Shaping a minibinder for the anti-sigma F factor antagonist

How does a small protein cover a surface where oily side chains, exposed backbone and charged groups lie side by side? Burying the oily parts is generally favourable, but any polar group that loses its water needs a new partner. This is the problem posed by a largely helical site on the anti-sigma F factor antagonist from Bacillota, the target of a 70-residue minibinder. All structures and outcomes here are computed predictions, and none comes from an assay.

Target sequence: MLKLVTVMKQGVLVVRLTGELDVCGANEFRAVVDEALEASGAKHILLNMQGVSFIDSSGLGVILGRYRHIAPLGGKILVVHLAPQVQRIFELAGLMKILNIYQSEDQALELL

Starting binder: MKLTEEQLKEIAEKFTEKNLKAMDKSGADEGSDNFFEGFSDEEVEEIKNTKEYKDYVKAAEDFDKVIRSL

Structure prediction before any mutation:
């Protein structure tokens, strides 16, 4: 089960996540984030993953799909508050090359 | 019986590579609710028969086993 809160900050779509990015969570993520991107016109996505305890191939896939969508537009995916076990999965899968990792939402927005 | 760190990384990176290639091959709409959103039944069948999609499914299954072992 995944809960999402979205907010616009400085032209960036901030997505605050709690729960698991598995098959069900990935479907919810895709639905909420795609609607928010369309409504806002944002090119950058900031994922606050403080509440995310688990991710599998479905969760990684939905993040990769959003990356493929925004990267040609010059958009970036910013990530903050990765749990150690989730960060290890990102590192193994080579996502550190396409994600921009920061210490906090404020830092990510400042250095964007 | 445990996989080495290098073996884990190879499986995980293969997933990323194959997932991206399958999206590239199929022309999937990145803004859709799922991989096959917006495709006809015929198009879905064609995509499912591609090497790229089959490779992605296998890589995802292998990677999910790795994740569960961590």

Each step edits the parent, meaning the best binder so far. Residues belong to the binder unless marked as the target's.

We begin in the first helix, where L8 grazes target R88 and L92, and D24 forms a salt bridge with target R68. What happens to predicted affinity when L8D and D24A are introduced? It falls sharply, and the variant cannot be placed on the target with confidence. A carboxylate beside a leucine and the removal of a salt bridge could each be costly, but this pair cannot separate them.

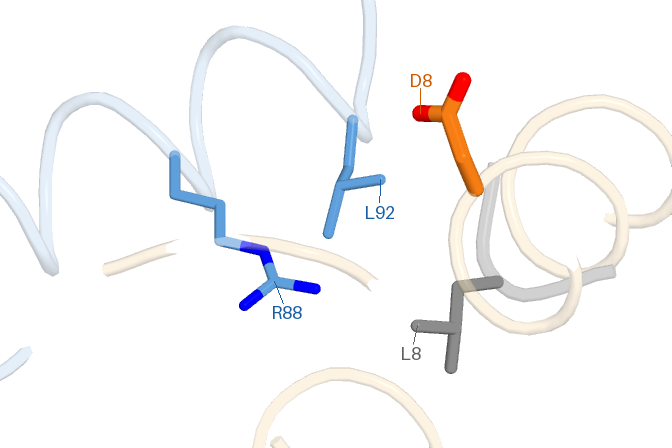
L8D is laid onto the parent's pose near target R88 and L92, with the old side chain gray, the new one orange and target residues blue. Each close-up shows one of several predicted models, with close polar atoms joined by dashes; a bond that most other predictions lack is treated as absent in the text.

E13 brushes target L92, A93 and G94, while T16 rests on target L64 and hydrogen-bonds to the backbone of target A93. Is complex formation favoured or disfavoured by E13F with T16S? Strongly disfavoured, the model predicts. F13 finds no lasting partner, and S16 keeps the hydrogen bond but leaves target L64. Threonine's missing methyl group may matter, though either edit could be responsible.

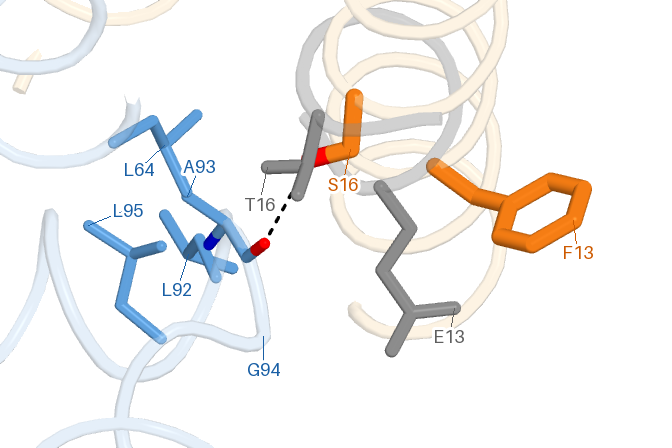
T16S and E13F are shown with target L64, L92, A93, G94 and L95.

The next step returns to L8, at the fringe of target R88 and L92. Does L8M make the binder less sticky? No, it is predicted to become stickier, and L8M is carried forward. M8 touches the same pair just as lightly, while F63 in the third helix gains contact with target I89. Flexible methionine may let the helices settle differently, but its own contacts do not explain the gain.

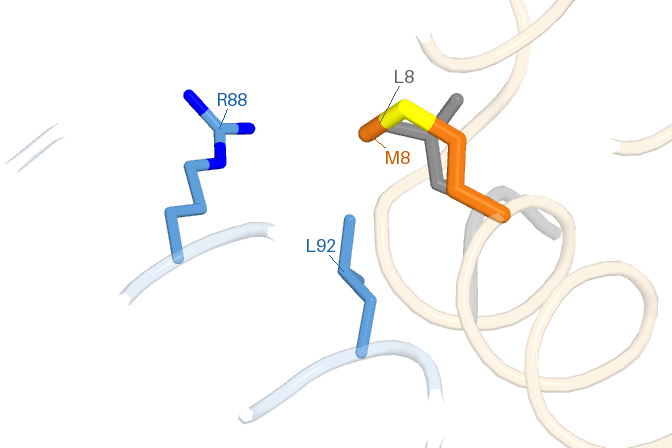
L8M is shown beside target R88 and L92.

Farther along the first helix, M23 lies against target L64, G65 and R68, with a backbone hydrogen bond to that arginine. Does M23R tighten or loosen the modelled complex? It loosens it. R23 adds a hydrogen bond to the backbone of target G61 but gives up target L64. In this parent, the new bond may not repay the lost packing and the positive charge placed near target R68.

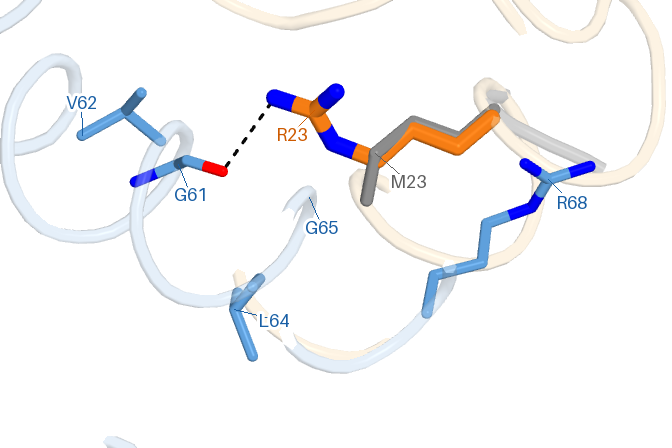
M23R is shown among target G61, V62, L64, G65 and R68.

Two phenylalanines meet at target L60, with F15 also touching target S57, and F63 reaching target I89 and A93. What do F15Y and F63N do to computed affinity? They lower it. Y15 keeps its packing and both new residues hydrogen-bond to target S57, but N63 loses the old ring's nonpolar contacts. That loss is a plausible cause, although tyrosine's hydroxyl could also carry a cost.

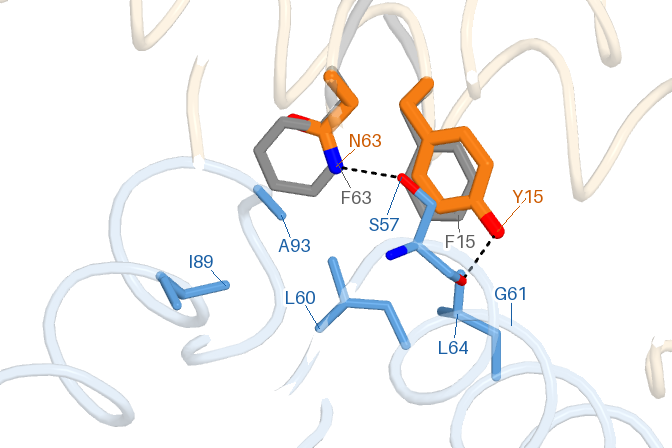
F15Y and F63N are shown with target S57, L60, I89 and A93.

T16 spans target L64 and the backbone of target A93, and loop residue S32 hydrogen-bonds to target R30. Do T16F and S32D favour or disfavour the complex? They heavily disfavour it in the prediction. F16 contacts target L64, A93 and L95, but both hydrogen bonds vanish, and N19 and M23 lose target L64. The bulky ring may push its neighbours away, though the loop edit could share the blame.

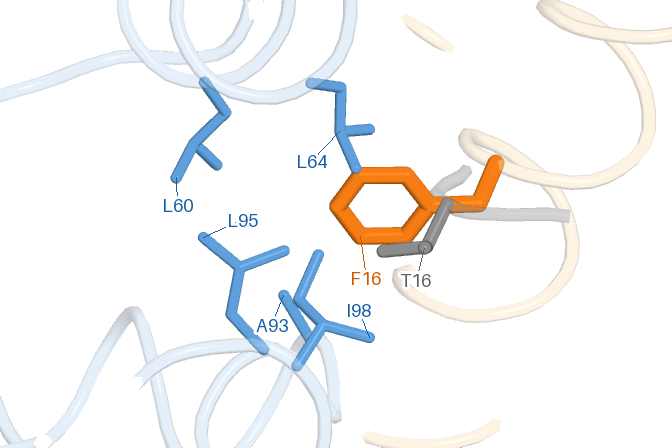
T16F is shown with target L60, L64, A93, L95 and I98.

Also in the loop, N34 only skims target R30. Is the N34K variant less sticky? No, it is predicted to be about equally sticky, so the parent stays. K34 lies along target N27 and R30 and makes a backbone hydrogen bond to the latter. Bringing two positive side chains together may offset the added contact.

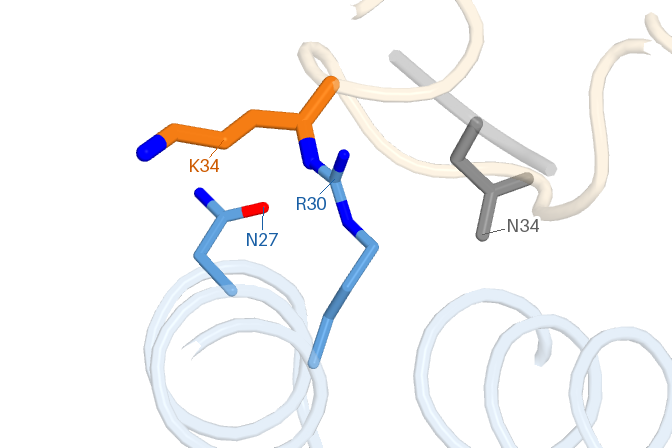
N34K is shown near target N27 and R30, with the parent laid onto the new pose.

Early in the first helix, E5 forms a salt bridge with target R88. In the model, does E5W tighten or loosen the complex? Neither to any clear degree, and the edit is left behind. W5 leans on target R88 and L92, and M8 gains target L92, while F63 loses target I89. The new packing seems roughly to replace what is lost.

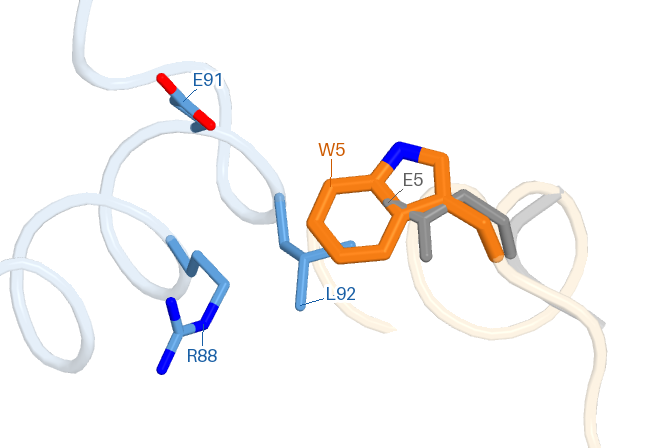
E5W is shown with target R88, E91 and L92.

Consider again F15, seated against target S57 and L60. How does predicted affinity respond to F15R? It drops steeply. R15 keeps both neighbours and hydrogen-bonds to target S57, and E30 gains a salt bridge with target R66, yet F63 loses target A93. The likely cost is burying a charge beside a leucine, which extra polar contacts need not repay.

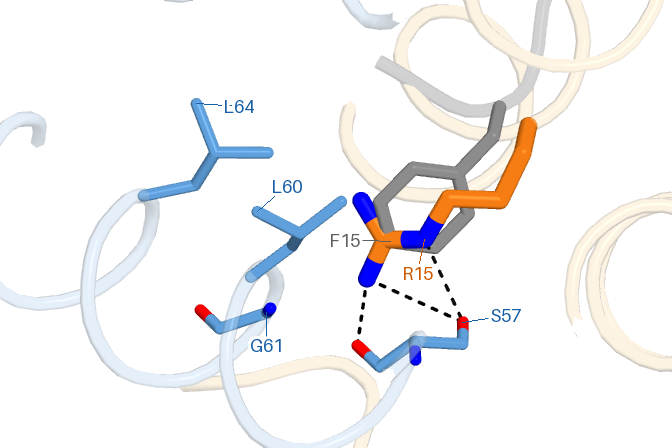
F15R is shown with target S57, L60, G61 and L64.

Loop residue D33 has no consistent partner on the target in this parent. Is complex formation favoured or disfavoured by D33L? Neither, as predicted formation is essentially unaffected, and D33 stays. L33 finds no partner either, which probably explains why so large a chemical change matters so little.

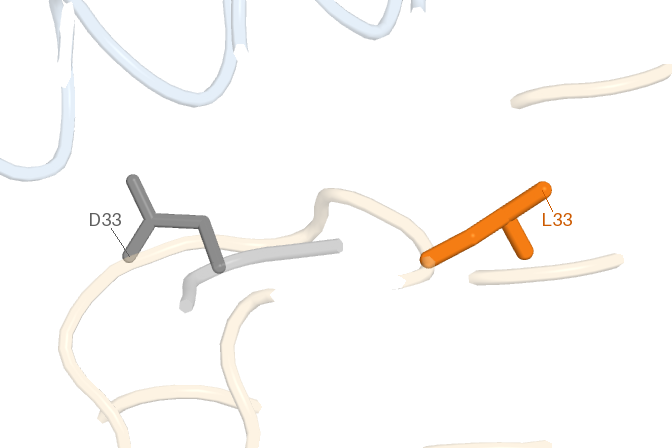
D33L is shown with the parent laid onto the new pose and no target residue near enough to draw.

K9 lightly touches target L92, and F35 in the loop lightly touches target R30. With K9R and F35Q, does the binder lose stickiness? No, its computed stickiness is much the same, and neither edit is kept at this step. R9 remains peripheral, while Q35 makes a backbone hydrogen bond to target R30. Both positions appear tolerant, unless opposing effects cancel.

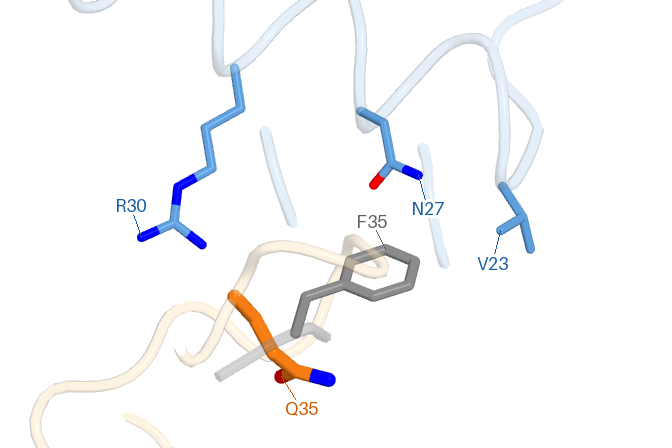
F35Q is shown near target V23, N27 and R30.

F15 covers target S57 and L60, while the terminal L70 grazes target R88, I89 and L92. Do F15H and L70T tighten or loosen the computed complex? They loosen it. H15 retains both neighbours, and T70 makes no lasting contact. Each edit makes a hydrophobic side chain more polar, so either could reduce the reward for excluding water.

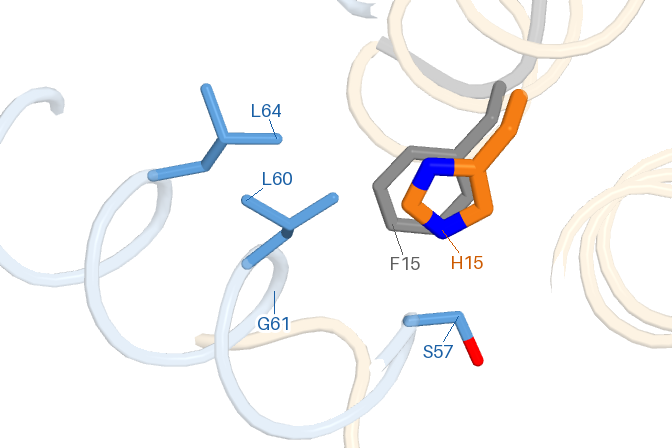
F15H is shown with target S57, L60, G61 and L64.

M23 stretches across target L64, G65 and R68, and A60 in the third helix just reaches target S57. What becomes of predicted affinity with M23Q and A60S? It falls. Q23 hydrogen-bonds to the backbone of target G61 but loses methionine's contacts, whereas S60 sits much as alanine does. The lost packing is the likelier cause, although neither edit is tested alone.

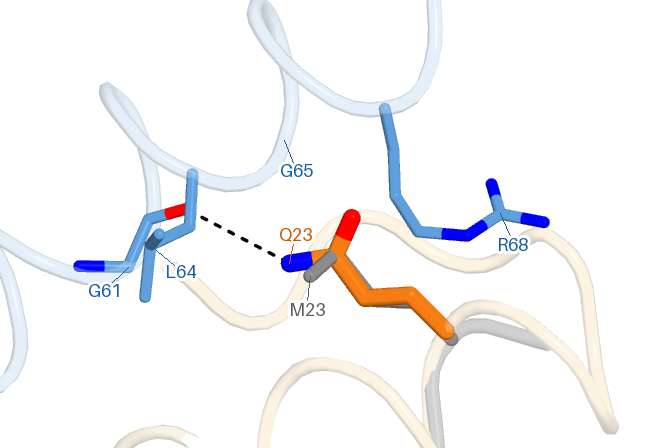
M23Q is shown with target G61, L64, G65 and R68.

Now F15L replaces the ring lying on target S57 and L60, and D33L alters the unengaged loop position. Is the complex favoured or disfavoured? Disfavoured, according to the model. L15 no longer reaches target L60, T16 loses target L64, and F63 exchanges target A93 for target S57. Since D33L alone changes little, the result points to F15L, whose smaller side chain probably underfills the space.

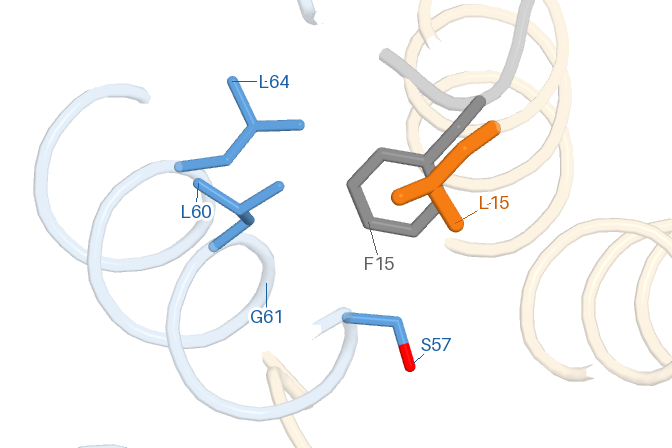
F15L is shown with target S57, L60, G61 and L64.

A12 sits against target L92 and A93, while F35 skims target R30. Do A12G and F35Q make the binder less sticky? No, it is predicted to be stickier, and both edits join L8M in the parent. G12 makes only light contact, but E13 gains a backbone-to-backbone hydrogen bond with target L92, against which M8 and F63 now also rest. Q35 again makes its backbone hydrogen bond to target R30. Removing a methyl group may let the helix approach more closely, though a contribution from F35Q cannot be excluded.

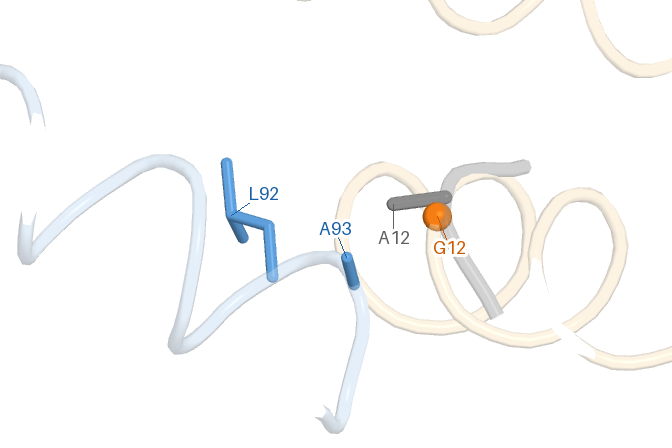
A12G is shown beside target L92 and A93.

M8 now rests on target L92. Does M8K tighten or loosen the modelled complex? It leaves it about unchanged, so methionine stays. K8 also lies against target L92, presumably using its long hydrocarbon stem while its charged tip remains in water.

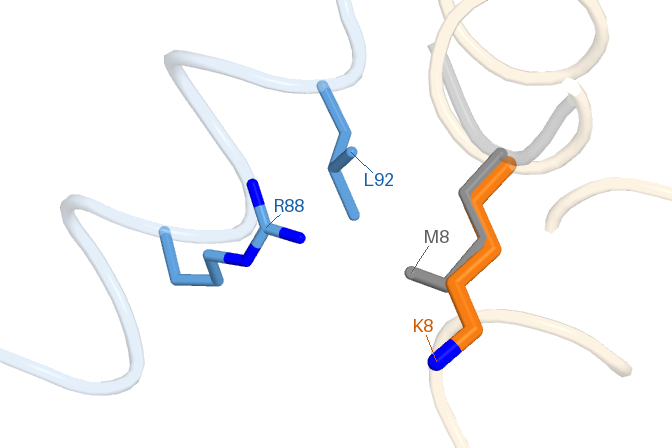
M8K is shown beside target R88 and L92.

In this parent, M23 contacts target G61, L64, G65 and R68, and loop residue E30 has no regular partner. What happens to predicted affinity with M23R and E30L together? It rises, and both are carried forward. R23 again trades target L64 for a hydrogen bond to the backbone of target G61. L30 brushes target G61 and V62, while L20 gains packing against target R68, and D29 against target R30. Because M23R alone is unfavourable in an earlier parent, the gain probably depends on E30L, by itself or with the arginine, though the intervening edits may also matter.

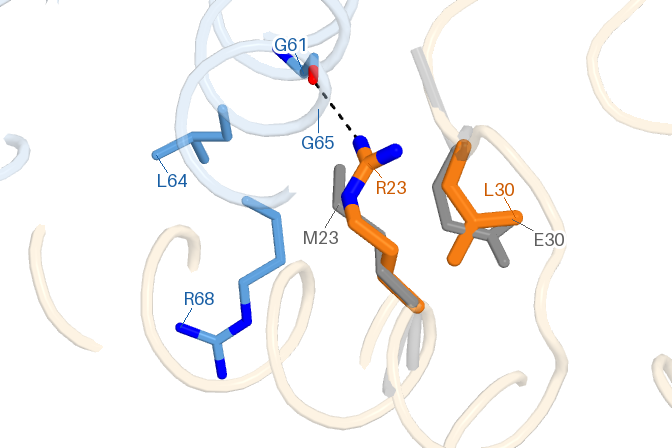
M23R and E30L are shown with target G61, L64, G65 and R68.

R23 now bonds to the backbone of target G61 and lies along target G65 and R68. D33 has come to touch target V23, with a backbone hydrogen bond to target N27. Do R23H and D33H favour or disfavour complex formation? They are predicted to disfavour it. H23 retains only target R68, while H33 keeps its partners and E37 loses a salt bridge with target R30. Histidine may be too short at position 23, but the loop change could also contribute.

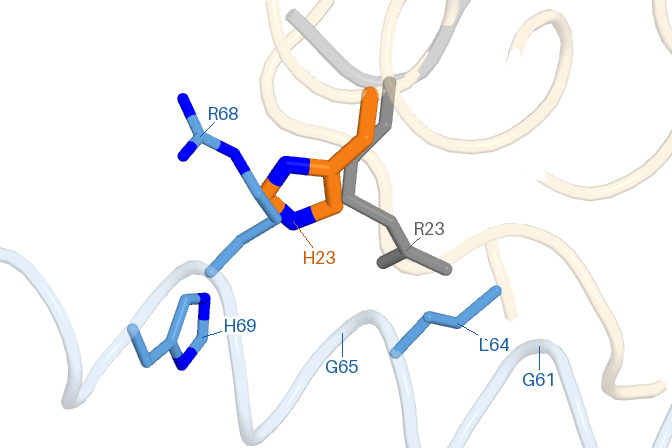
R23H is shown with target G61, L64, G65, R68 and H69.

E13 hydrogen-bonds to target L92, backbone to backbone. Is the E13D variant less sticky? No, it is modelled as about equally sticky, and the parent is retained. D13 preserves the bond, and K9 picks up contact with target E91. A bond between main chains plausibly depends little on the length of this side chain.

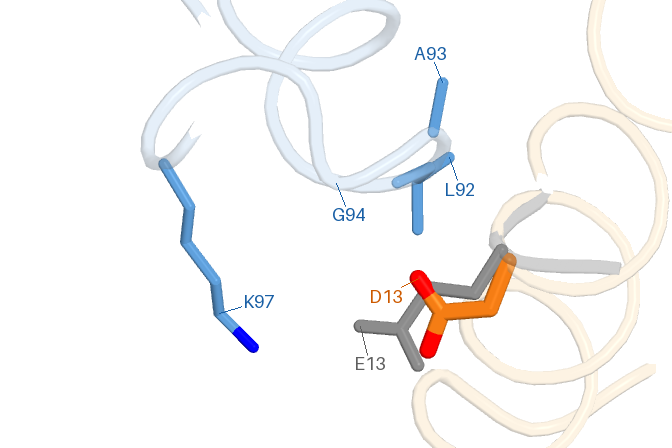
E13D is shown with target L92, A93, G94 and K97.

The best design overall therefore carries L8M, A12G, M23R, E30L and F35Q. It is predicted to bind far better than the starting binder, and its interface is modelled with confidence.

Final binder: MKLTEEQMKEIGEKFTEKNLKARDKSGADLGSDNQFEGFSDEEVEEIKNTKEYKDYVKAAEDFDKVIRSL

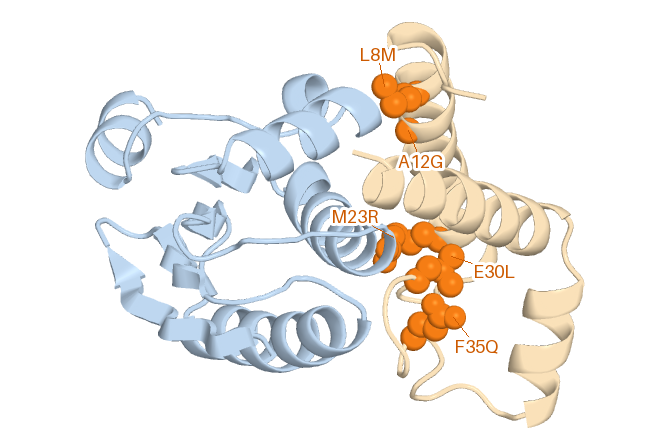
The whole final complex is shown with the target pale blue, the binder pale orange and the side chains that differ from the start as orange spheres.

What, then, does this target want from a binder? The predictions favour a nonpolar centre, with F15 and F63 meeting over target L60, and I67, which no step varies, against target F54 and I89. Beside them, T16 combines compact packing on target L64 with a hydrogen bond to the target's backbone. Near target L92, the better designs have a long, flexible side chain at position 8, either methionine or lysine, and glycine at 12, adopted together with Q35. Position 23 appears to need enough reach to lie along target G65 and R68, supplied by methionine or, in the company of L30, by arginine.

At the rim, acidic E5, D24, D29 and E37 pair with target arginines, although tryptophan serves about as well at position 5, and loop positions 33 and 34 tolerate the single edits tried. The predictions argue against a charged or smaller residue at 15. With less certainty, because the edits come in pairs, they also discourage replacing T16, making 63 polar, putting glutamine or histidine at 23, and combining aspartate at 8 with the loss of D24. Across the series, they seldom reward an added hydrogen bond when it costs nonpolar packing in the centre.